Mutations in a minibinder designed against an SH3b domain-containing protein

The target was an SH3b domain-containing protein. The site lay along several of its strands and the neighbouring loops, including a stretch near the N-terminus.

Target sequence: MSTRIFARAALVGAGALALLGPFTAGTAAASATGEQGGARVLAAPYAVVPYETVNVRTGPGTSYGILATVPAGQPLGAYCWTRGERITDNGYSNDVWVKLLEGYVSAVYLKGDEYGDLPASARC

Starting 66-residue minibinder: GKSYEYYFFYIEDDKVKLYKYEEPFSFKGKEVSVTEEEQKALIEIAKKEGSYKNKKMIILEVEVNN

Predicted structure:
């Protein structure tokens, strides 16, 4: 991968990296902001990580349709958790589902604790 | 005109794991390598967002000039 994330656009976004003028080079050491370099932060959800391929469903149960599948190890952005259908699989049983921007994943398939490492207070 | 690419990253063991979305607004990404310069910049973004070391991921929209 090249520097395409911060290519010429990195220098356009009023970038802290481009503040290295002669008299600011030693004091304004390069630092990036969230909008730096033509990159804009859209969201910062909790990262949940499946330990096997998972279905992303339209609701918190297996009676809901499948929007997508996601491979083990790839993080998904979760915003909150809710209770739904209890899933018993892989020797675990869990009725917690995490809500993504669109869709739900059973926490029974997520690394971490019963909430997929979301805070217990992050209930939808 | 302008076009955009979409990425997400998170930090594991003080290292950036960066993914490029296979399609806009999809769930799947392909992991991409990160240069030292890019890693430094992404860590600063995570610190500014308050996401450093807190089990969050950051979703980015990156402008690509044609």
């Amino acid at each position: 991968m090249s520097t395409r994330i911060f290519a010429r656009a990195a220098l356009v976004g009023a970038g802290a990296l481009a503040l290295l003028g002669p008299f600011t080079a030693g004091t304004a050491a390069a630092s990036a902001t969230g909008e730096q370099g033509g990159a804009r932060v859209l969201a910062a959800p909790y990262a949940v990580v499946p330990y096997e391929t998972v279905n992303v469903r339209t609701g918190p149960g297996t009676s809901y349709g499948i929007l997508a599948t996601v491979p083990a190890g790839q993080p998904l952005g979760a915003y909150c958790w809710t209770r739904g259908e209890r899933i018993t699989d892989n020797g675990y049983s869990n009725d917690v589902w995490v809500k993504l921007l669109e869709g739900y994943v059973s926490a029974v398939y997520l690394k971490g604790d019963e909430y997929g490492d979301l805070p217990a207070s992050a209930r939808c | 005109g302008k076009s955009y690419e979409y990425y997400f990253f998170y930090i594991e063991d003080d290292k950036v794991k960066l993914y490029k979305y296979e399609e806009p607004f999809s769930f799947k990404g392909k992991e991409v390598s990160v240069t030292e310069e890019e890693q430094k910049a992404l860590i600063e973004i995570a610190k500014k967002e308050g996401s450093y070391k807190n089990k969050k991921m950051i979703i980015l929209e990156v402008e690509v000039n044609n």

All structures and outcomes were computed, and none was measured experimentally. Each mutant was compared with the working design, the best obtained up to that point. Mutations always refer to the binder.

Adding L18F, K56L and M57I was predicted to make binding much weaker. Leu18, in binder strand 2, had rested against target Ile5. In a binder loop, Lys56 had contacted target Pro45 and Tyr46, while Met57 made a backbone hydrogen bond to Pro45 and lay against target Ala47, Pro75, Leu76 and Gly77. No reliable complex emerged. Beta-branched isoleucine may have suited this surface less than flexible methionine, but the mutations could not be separated.

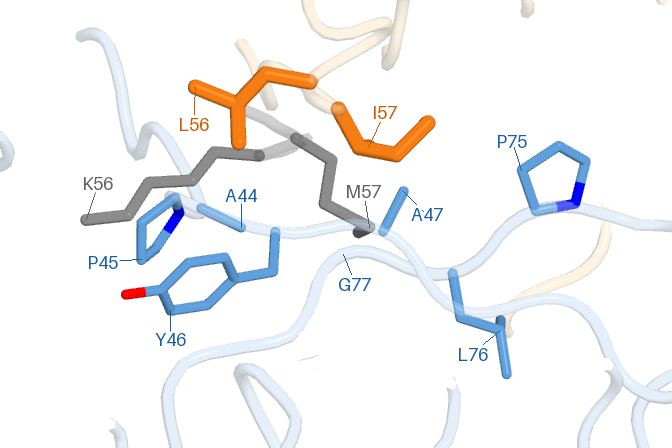
Binder mutations M57I and K56L beside target Pro45, Tyr46, Ala47 and Pro75, with old side chains in gray, new ones in orange and target residues in blue. Only one of the repeated predictions is pictured each time, with dashes for its possible hydrogen bonds; the discussion ignores those that don't recur across predictions.

K28T with I59N probably left the binder holding the target far less tightly. Binder loop residue Lys28 had only grazed the target. Ile59, in binder strand 4, had paired its backbone with target Leu42 and Ala43 and packed against Leu42 and Pro45. The mutant could not be placed with confidence, plausibly because a polar amide was a poor match for these nonpolar neighbours.

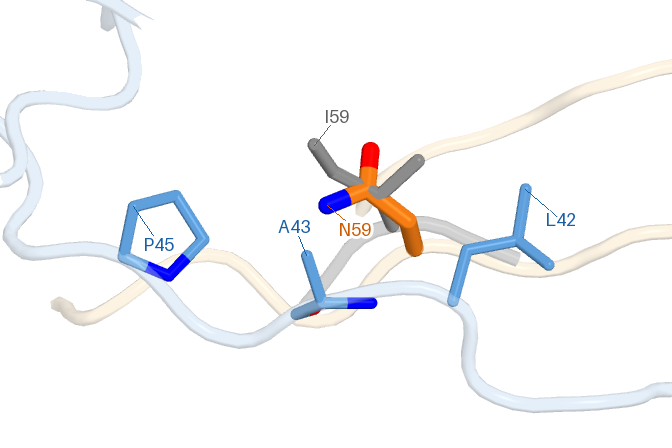
I59N, laid onto the earlier design's pose, with target Leu42, Ala43 and Pro45.

The Y7Q and F27A mutant was thought to be much less able to bind. Tyr7, in binder strand 1, had hydrogen-bonded to target Arg4 and touched Ile5. Binder loop residue Phe27 had sat among target Val56, Leu67, Ala68, Leu100 and Glu102. A methyl group could hardly replace a ring in this mostly hydrophobic patch, which may explain why no dependable pose was found, although Y7Q could also have contributed.

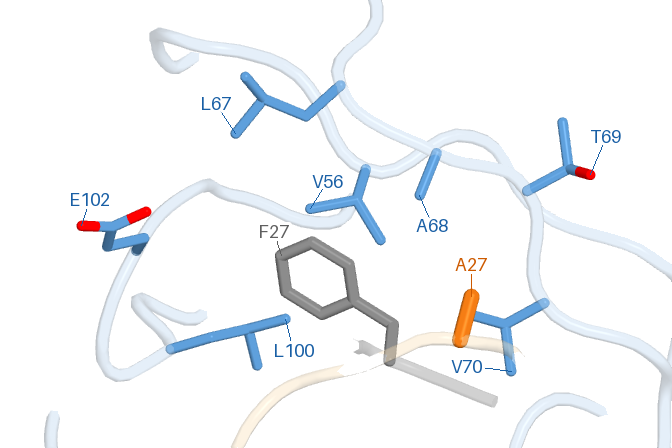
F27A, laid onto the earlier design's pose, with target Val56, Leu67, Ala68 and Leu100.

Introducing K20P and I58V was expected to weaken binding greatly. Lys20, in binder strand 2, had no consistent target contact, and Ile58, in strand 4, had leaned on target Val41. The bound arrangement became uncertain. Valine offered slightly less hydrophobic surface, but proline, which lacks a backbone NH, may have done more harm by disrupting the binder's own sheet.

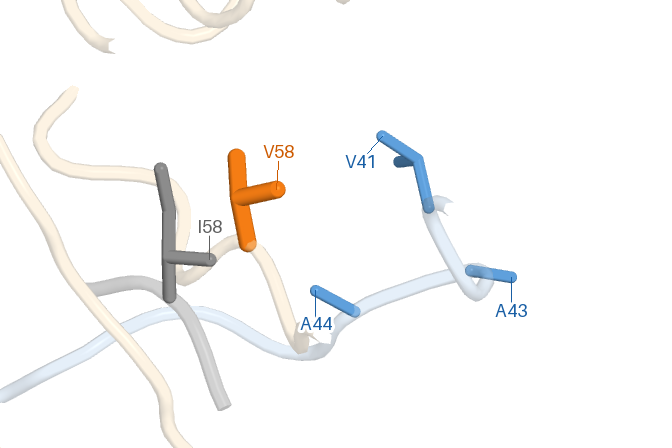
I58V with target Val41, Ala43 and Ala44.

G29A and S33E together probably tightened binding. In binder strand 3, Ala29 kept the backbone hydrogen bond that glycine had made to target Gln74. In the following loop, Glu33 brushed target Met1, whereas serine had made no lasting contact. These small differences did not explain the gain. Both mutations entered the working design.

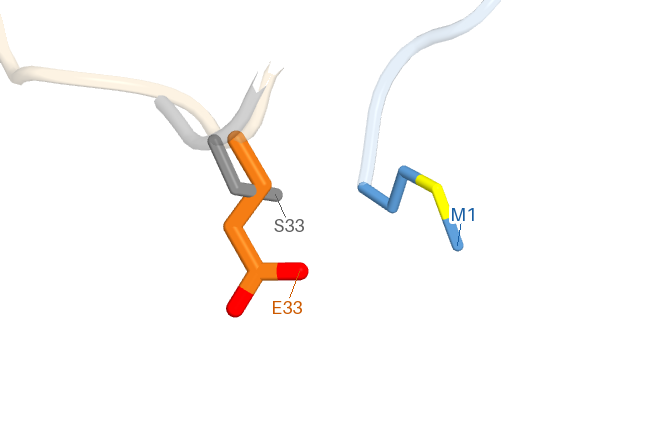
S33E with target Met1.

The mutant carrying K2L, L60W and N65F was predicted to be less able to bind. Binder position 2 stayed clear of the target. In strand 4, Leu60 had packed against target Ile5 and Val41, whereas tryptophan met Leu11, and Phe65 near the binder's C-terminus reached target Gln36 and Gly37. The pose shifted, and binder Glu38 and Leu42 lost target Phe6. The bulky indole may have displaced the target's N-terminal stretch.

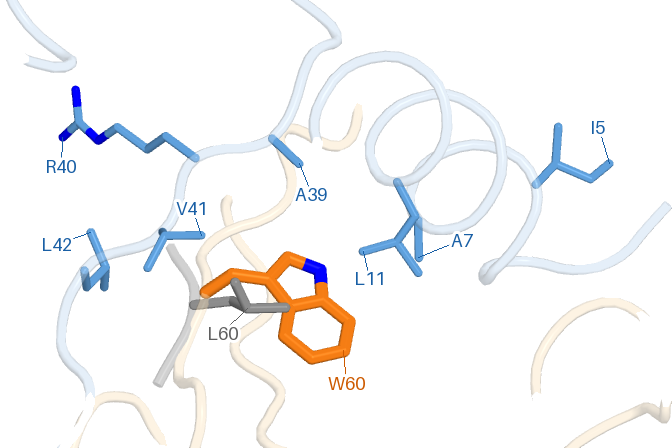
L60W with target Ile5, Leu11 and Val41.

Adding E5R, A29F and M57L was expected to make binding weaker. Arg5, in binder strand 1, lost the glutamate's marginal contact with target Arg4. Phe29 lay against target Gln74 but no longer made the backbone hydrogen bond, while Leu57 kept methionine's contacts. The binder moved, and its Tyr7 and Val62 left target Ile5. Charge repulsion at position 5 or extra bulk at 29 seemed likelier causes than the leucine.

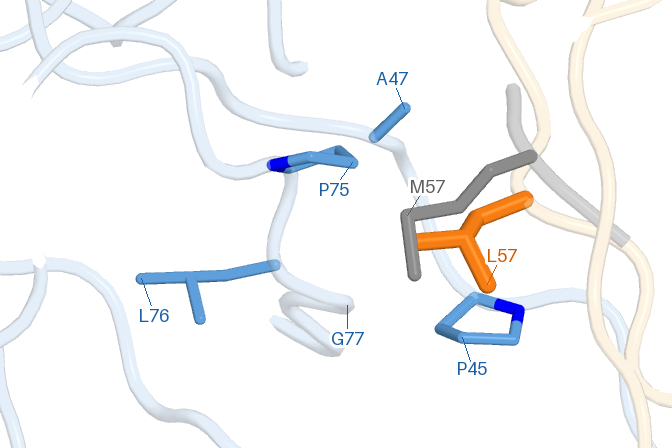
M57L with target Pro45, Ala47, Pro75, Leu76 and Gly77.

F8M with E38D probably left the binder attached less tightly. Met8, in binder strand 1, contacted target Pro75 as phenylalanine had. In the binder helix, Glu38 had rested on target Thr3 and Phe6, and the shorter aspartate hydrogen-bonded to the target backbone from Ile5 to Ala7. The added contacts did not account for the decline, though an aromatic ring may have stacked better on the proline.

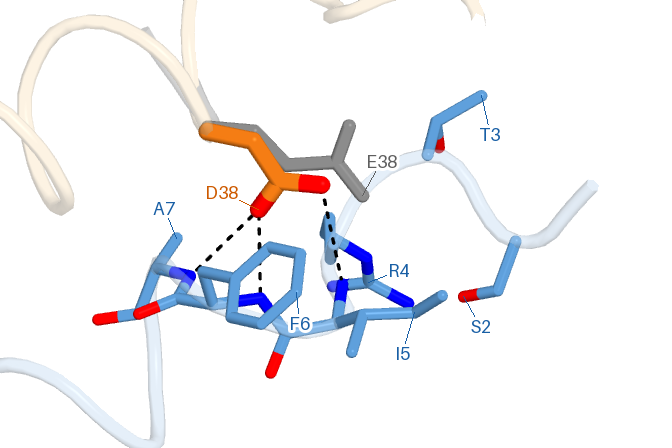
E38D with target Thr3, Arg4, Ile5, Phe6 and Ala7.

The Y7Q, K28Y and E61A mutant was thought to be far less able to bind. Binder Gln7 gave up the tyrosine's contact with target Ile5. Ala61, in binder strand 4, kept its backbone pairing with target Arg40 but could not form the glutamate's salt bridge to it. The pose changed, and new contacts from binder Tyr28 to target Thr69, Val70 and Pro71 apparently did not compensate. Both mutants containing Y7Q thus fared badly, although neither isolated it.

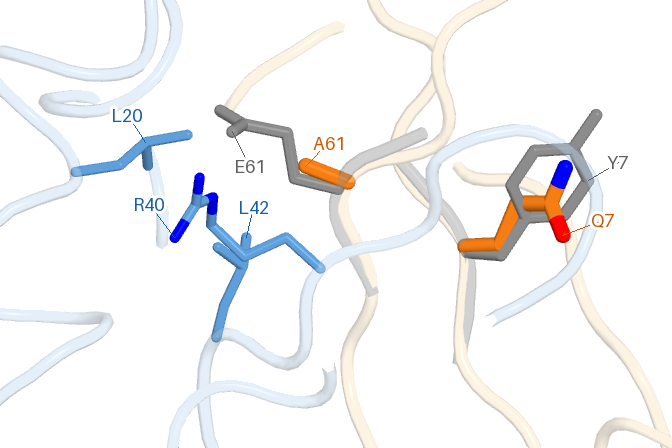
E61A and Y7Q, with the old binder laid onto the new pose, near target Leu20, Arg40 and Leu42.

Combining A29S, E38Y and L42I was predicted to weaken binding. Binder Ser29 lost the backbone hydrogen bond to target Gln74. In the binder helix, Glu38 and Leu42 had both contacted target Phe6, but Tyr38 met target Ala29 and Ala30 instead, and Ile42 had no stable partner. The pose shifted and binder Ile59 lost its packing on target Leu42. The helix had perhaps lost a surface shaped to receive Phe6.

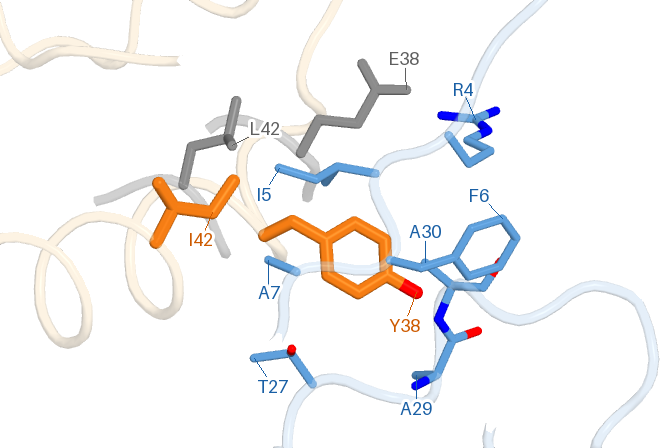
E38Y and L42I with target Phe6, Ala29 and Ala30.

I45E and K56G probably loosened binding considerably. Ile45, in the binder helix, had only skimmed target Val41, while binder Lys56 had lain along target Pro45 and Tyr46. No trustworthy complex was obtained. Glycine removed that side-chain packing and may have made the loop too flexible, and a charge at position 45 may have disturbed the helix's packing within the binder.

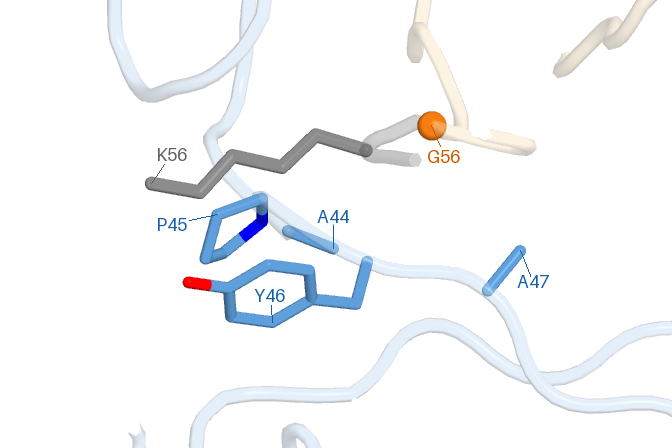
K56G with target Ala44, Pro45, Tyr46 and Ala47.

The V34I and M57L mutant was expected to be better able to bind. Binder loop residue Ile34 lost valine's contact with target Phe6. Leu57 kept the backbone bond to target Pro45 and the packing on Ala47, Leu76 and Gly77, while trading side-chain contact with Pro45 for Pro75. Binder Phe25 gained target Leu42, and binder Lys56 hydrogen-bonded to the backbone of target Ala44, although binder Ala29 lost its bond to target Gln74. M57L had also appeared in a weaker mutant, so leucine seemed tolerated rather than decisive. Both mutations were carried forward.

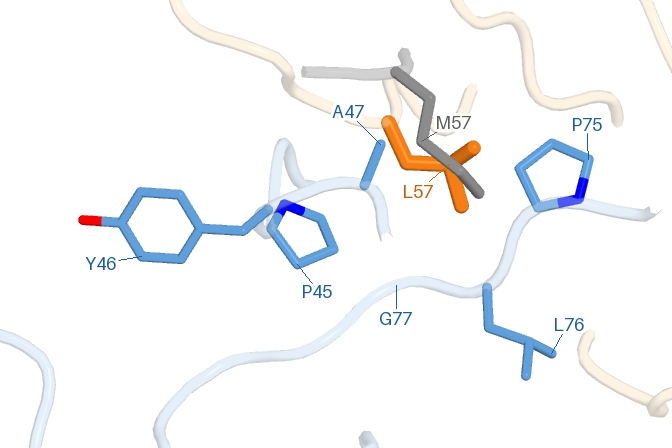
M57L with target Pro45, Ala47, Pro75, Leu76 and Gly77.

Adding Y10D, E38I and L42Y was predicted to make binding much weaker. Tyr10, in binder strand 1, had covered target Ala47, Val49 and Pro75, and both helix residues had touched target Phe6. The mutant had no well-defined pose. Burying aspartate against that nonpolar patch would probably have been costly, and the helix mutations again altered the surface facing Phe6.

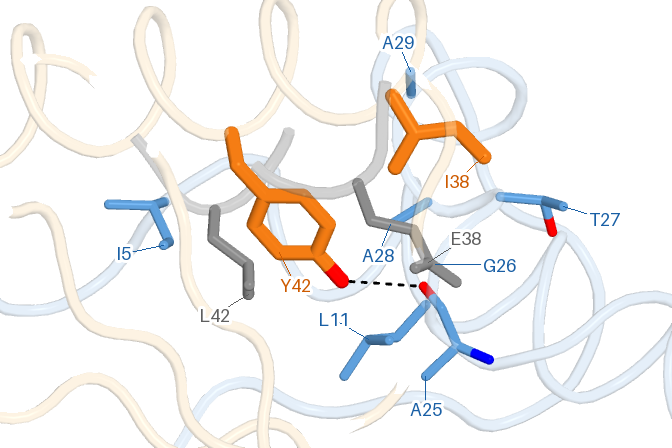
E38I and L42Y with target Ile5, Leu11 and the stretch from Ala25 to Ala29.

E23Y, K56R and L57M probably left binding about as tight as before. Binder loop position 23 remained away from the target. Arg56 kept lysine's contacts with target Ala44 and Tyr46, adding packing on Pro45 and a hydrogen bond to Tyr46, and Met57 covered much the same surface as leucine. Both substitutions preserved the character of the side chain, which may explain the tie. The working design was unchanged.

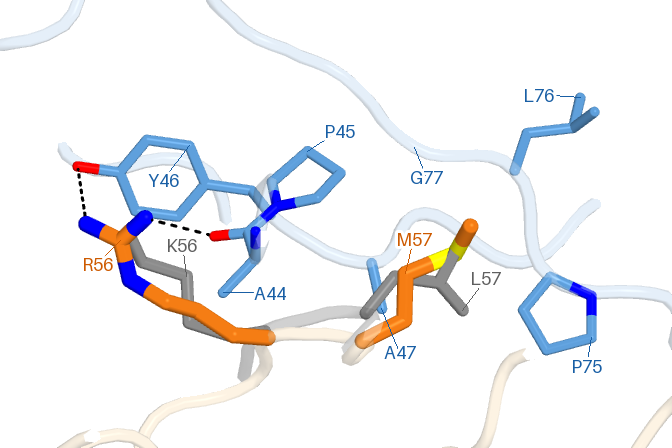
L57M and K56R with target Ala44, Pro45, Tyr46, Ala47 and Pro75.

The A41V and L57Q mutant was thought to be much less able to bind. Ala41, in the binder helix, had lightly touched target Phe6, and binder Leu57 had packed against target Ala47, Pro75, Leu76 and Gly77. No convincing bound structure resulted. Glutamine brought a polar group to a hydrophobic surface, while valine may have crowded or destabilized the helix.

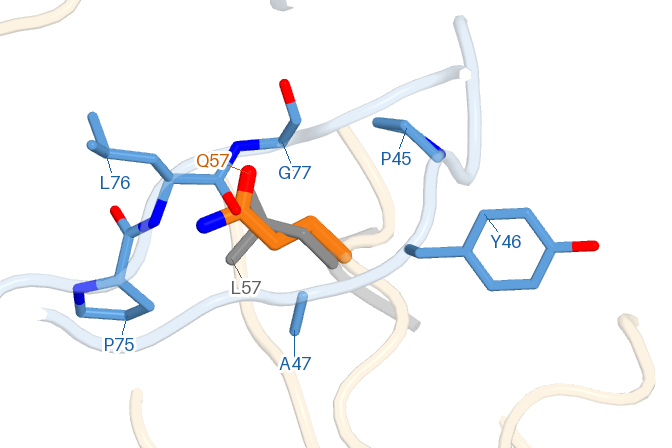
L57Q, laid onto the earlier design's pose, with target Ala47, Pro75, Leu76 and Gly77.

Introducing Y10M, K48E and L57M was expected to make binding tighter. Binder Met10 covered target Ala47, Val49 and Pro75 as tyrosine had, and Met57 retained leucine's contacts. In the binder helix, Lys48 had lacked a regular partner, whereas Glu48 formed a salt bridge with target Arg8. Binder Tyr19 also gained a hydrogen bond to the backbone of target Gly73. The charge reversal was a plausible source of the gain, though it was not tested alone. All three mutations were kept.

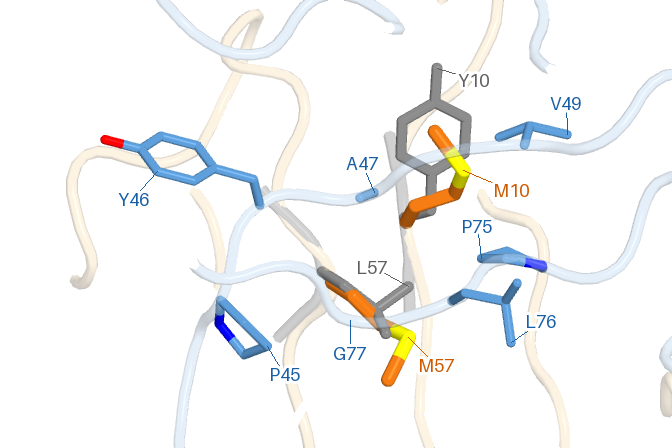
L57M and Y10M with target Pro45, Ala47, Val49, Pro75 and Leu76.

This mutant was the best design overall, with a confidently modelled interface and much stronger predicted binding than the start. It carried Y10M, G29A, S33E, V34I and K48E, with position 57 returned to methionine.

Final design: GKSYEYYFFMIEDDKVKLYKYEEPFSFKAKEVEITEEEQKALIEIAKEEGSYKNKKMIILEVEVNN

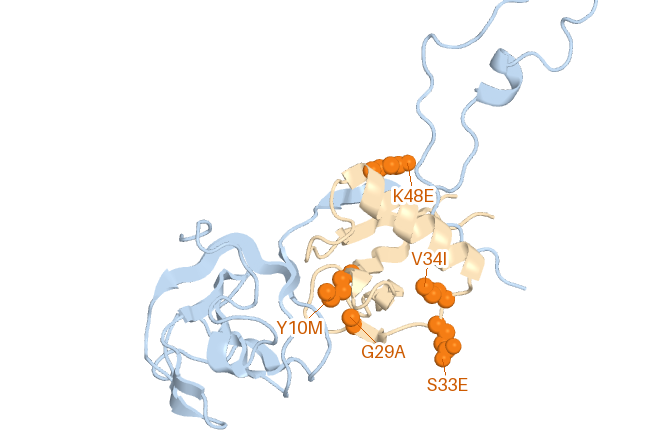
The whole final complex, with the target in pale blue, the binder in pale orange and side chains that differ from the start as orange spheres.

The predictions favored a binder whose strand 4 and preceding loop paired, backbone to backbone, with the target between Gly38 and Ala47. Hydrophobic side chains supported this pairing: binder Ile59 against target Leu42 and Pro45, methionine or leucine at 57 against target Ala47 and Leu76, methionine or tyrosine at 10 over target Val49 and Pro75, and binder Phe27 against target Val56 and Leu100. Binder Tyr7, Leu42 and Leu60 helped to hold target Phe6. The favored designs also placed glutamates at binder positions 61 and 48, opposite target Arg40 and Arg8, and a long basic side chain at 56 along target Tyr46.

The predictions disfavored mutants with polar residues at binder positions 10, 57 or 59, truncated side chains at 27, 56 or 61, proline in strand 2, large aromatics at 29 or 60, or replacements for Tyr7, Glu38 or Leu42. Because every mutant combined several changes, each of these preferences remained an inference.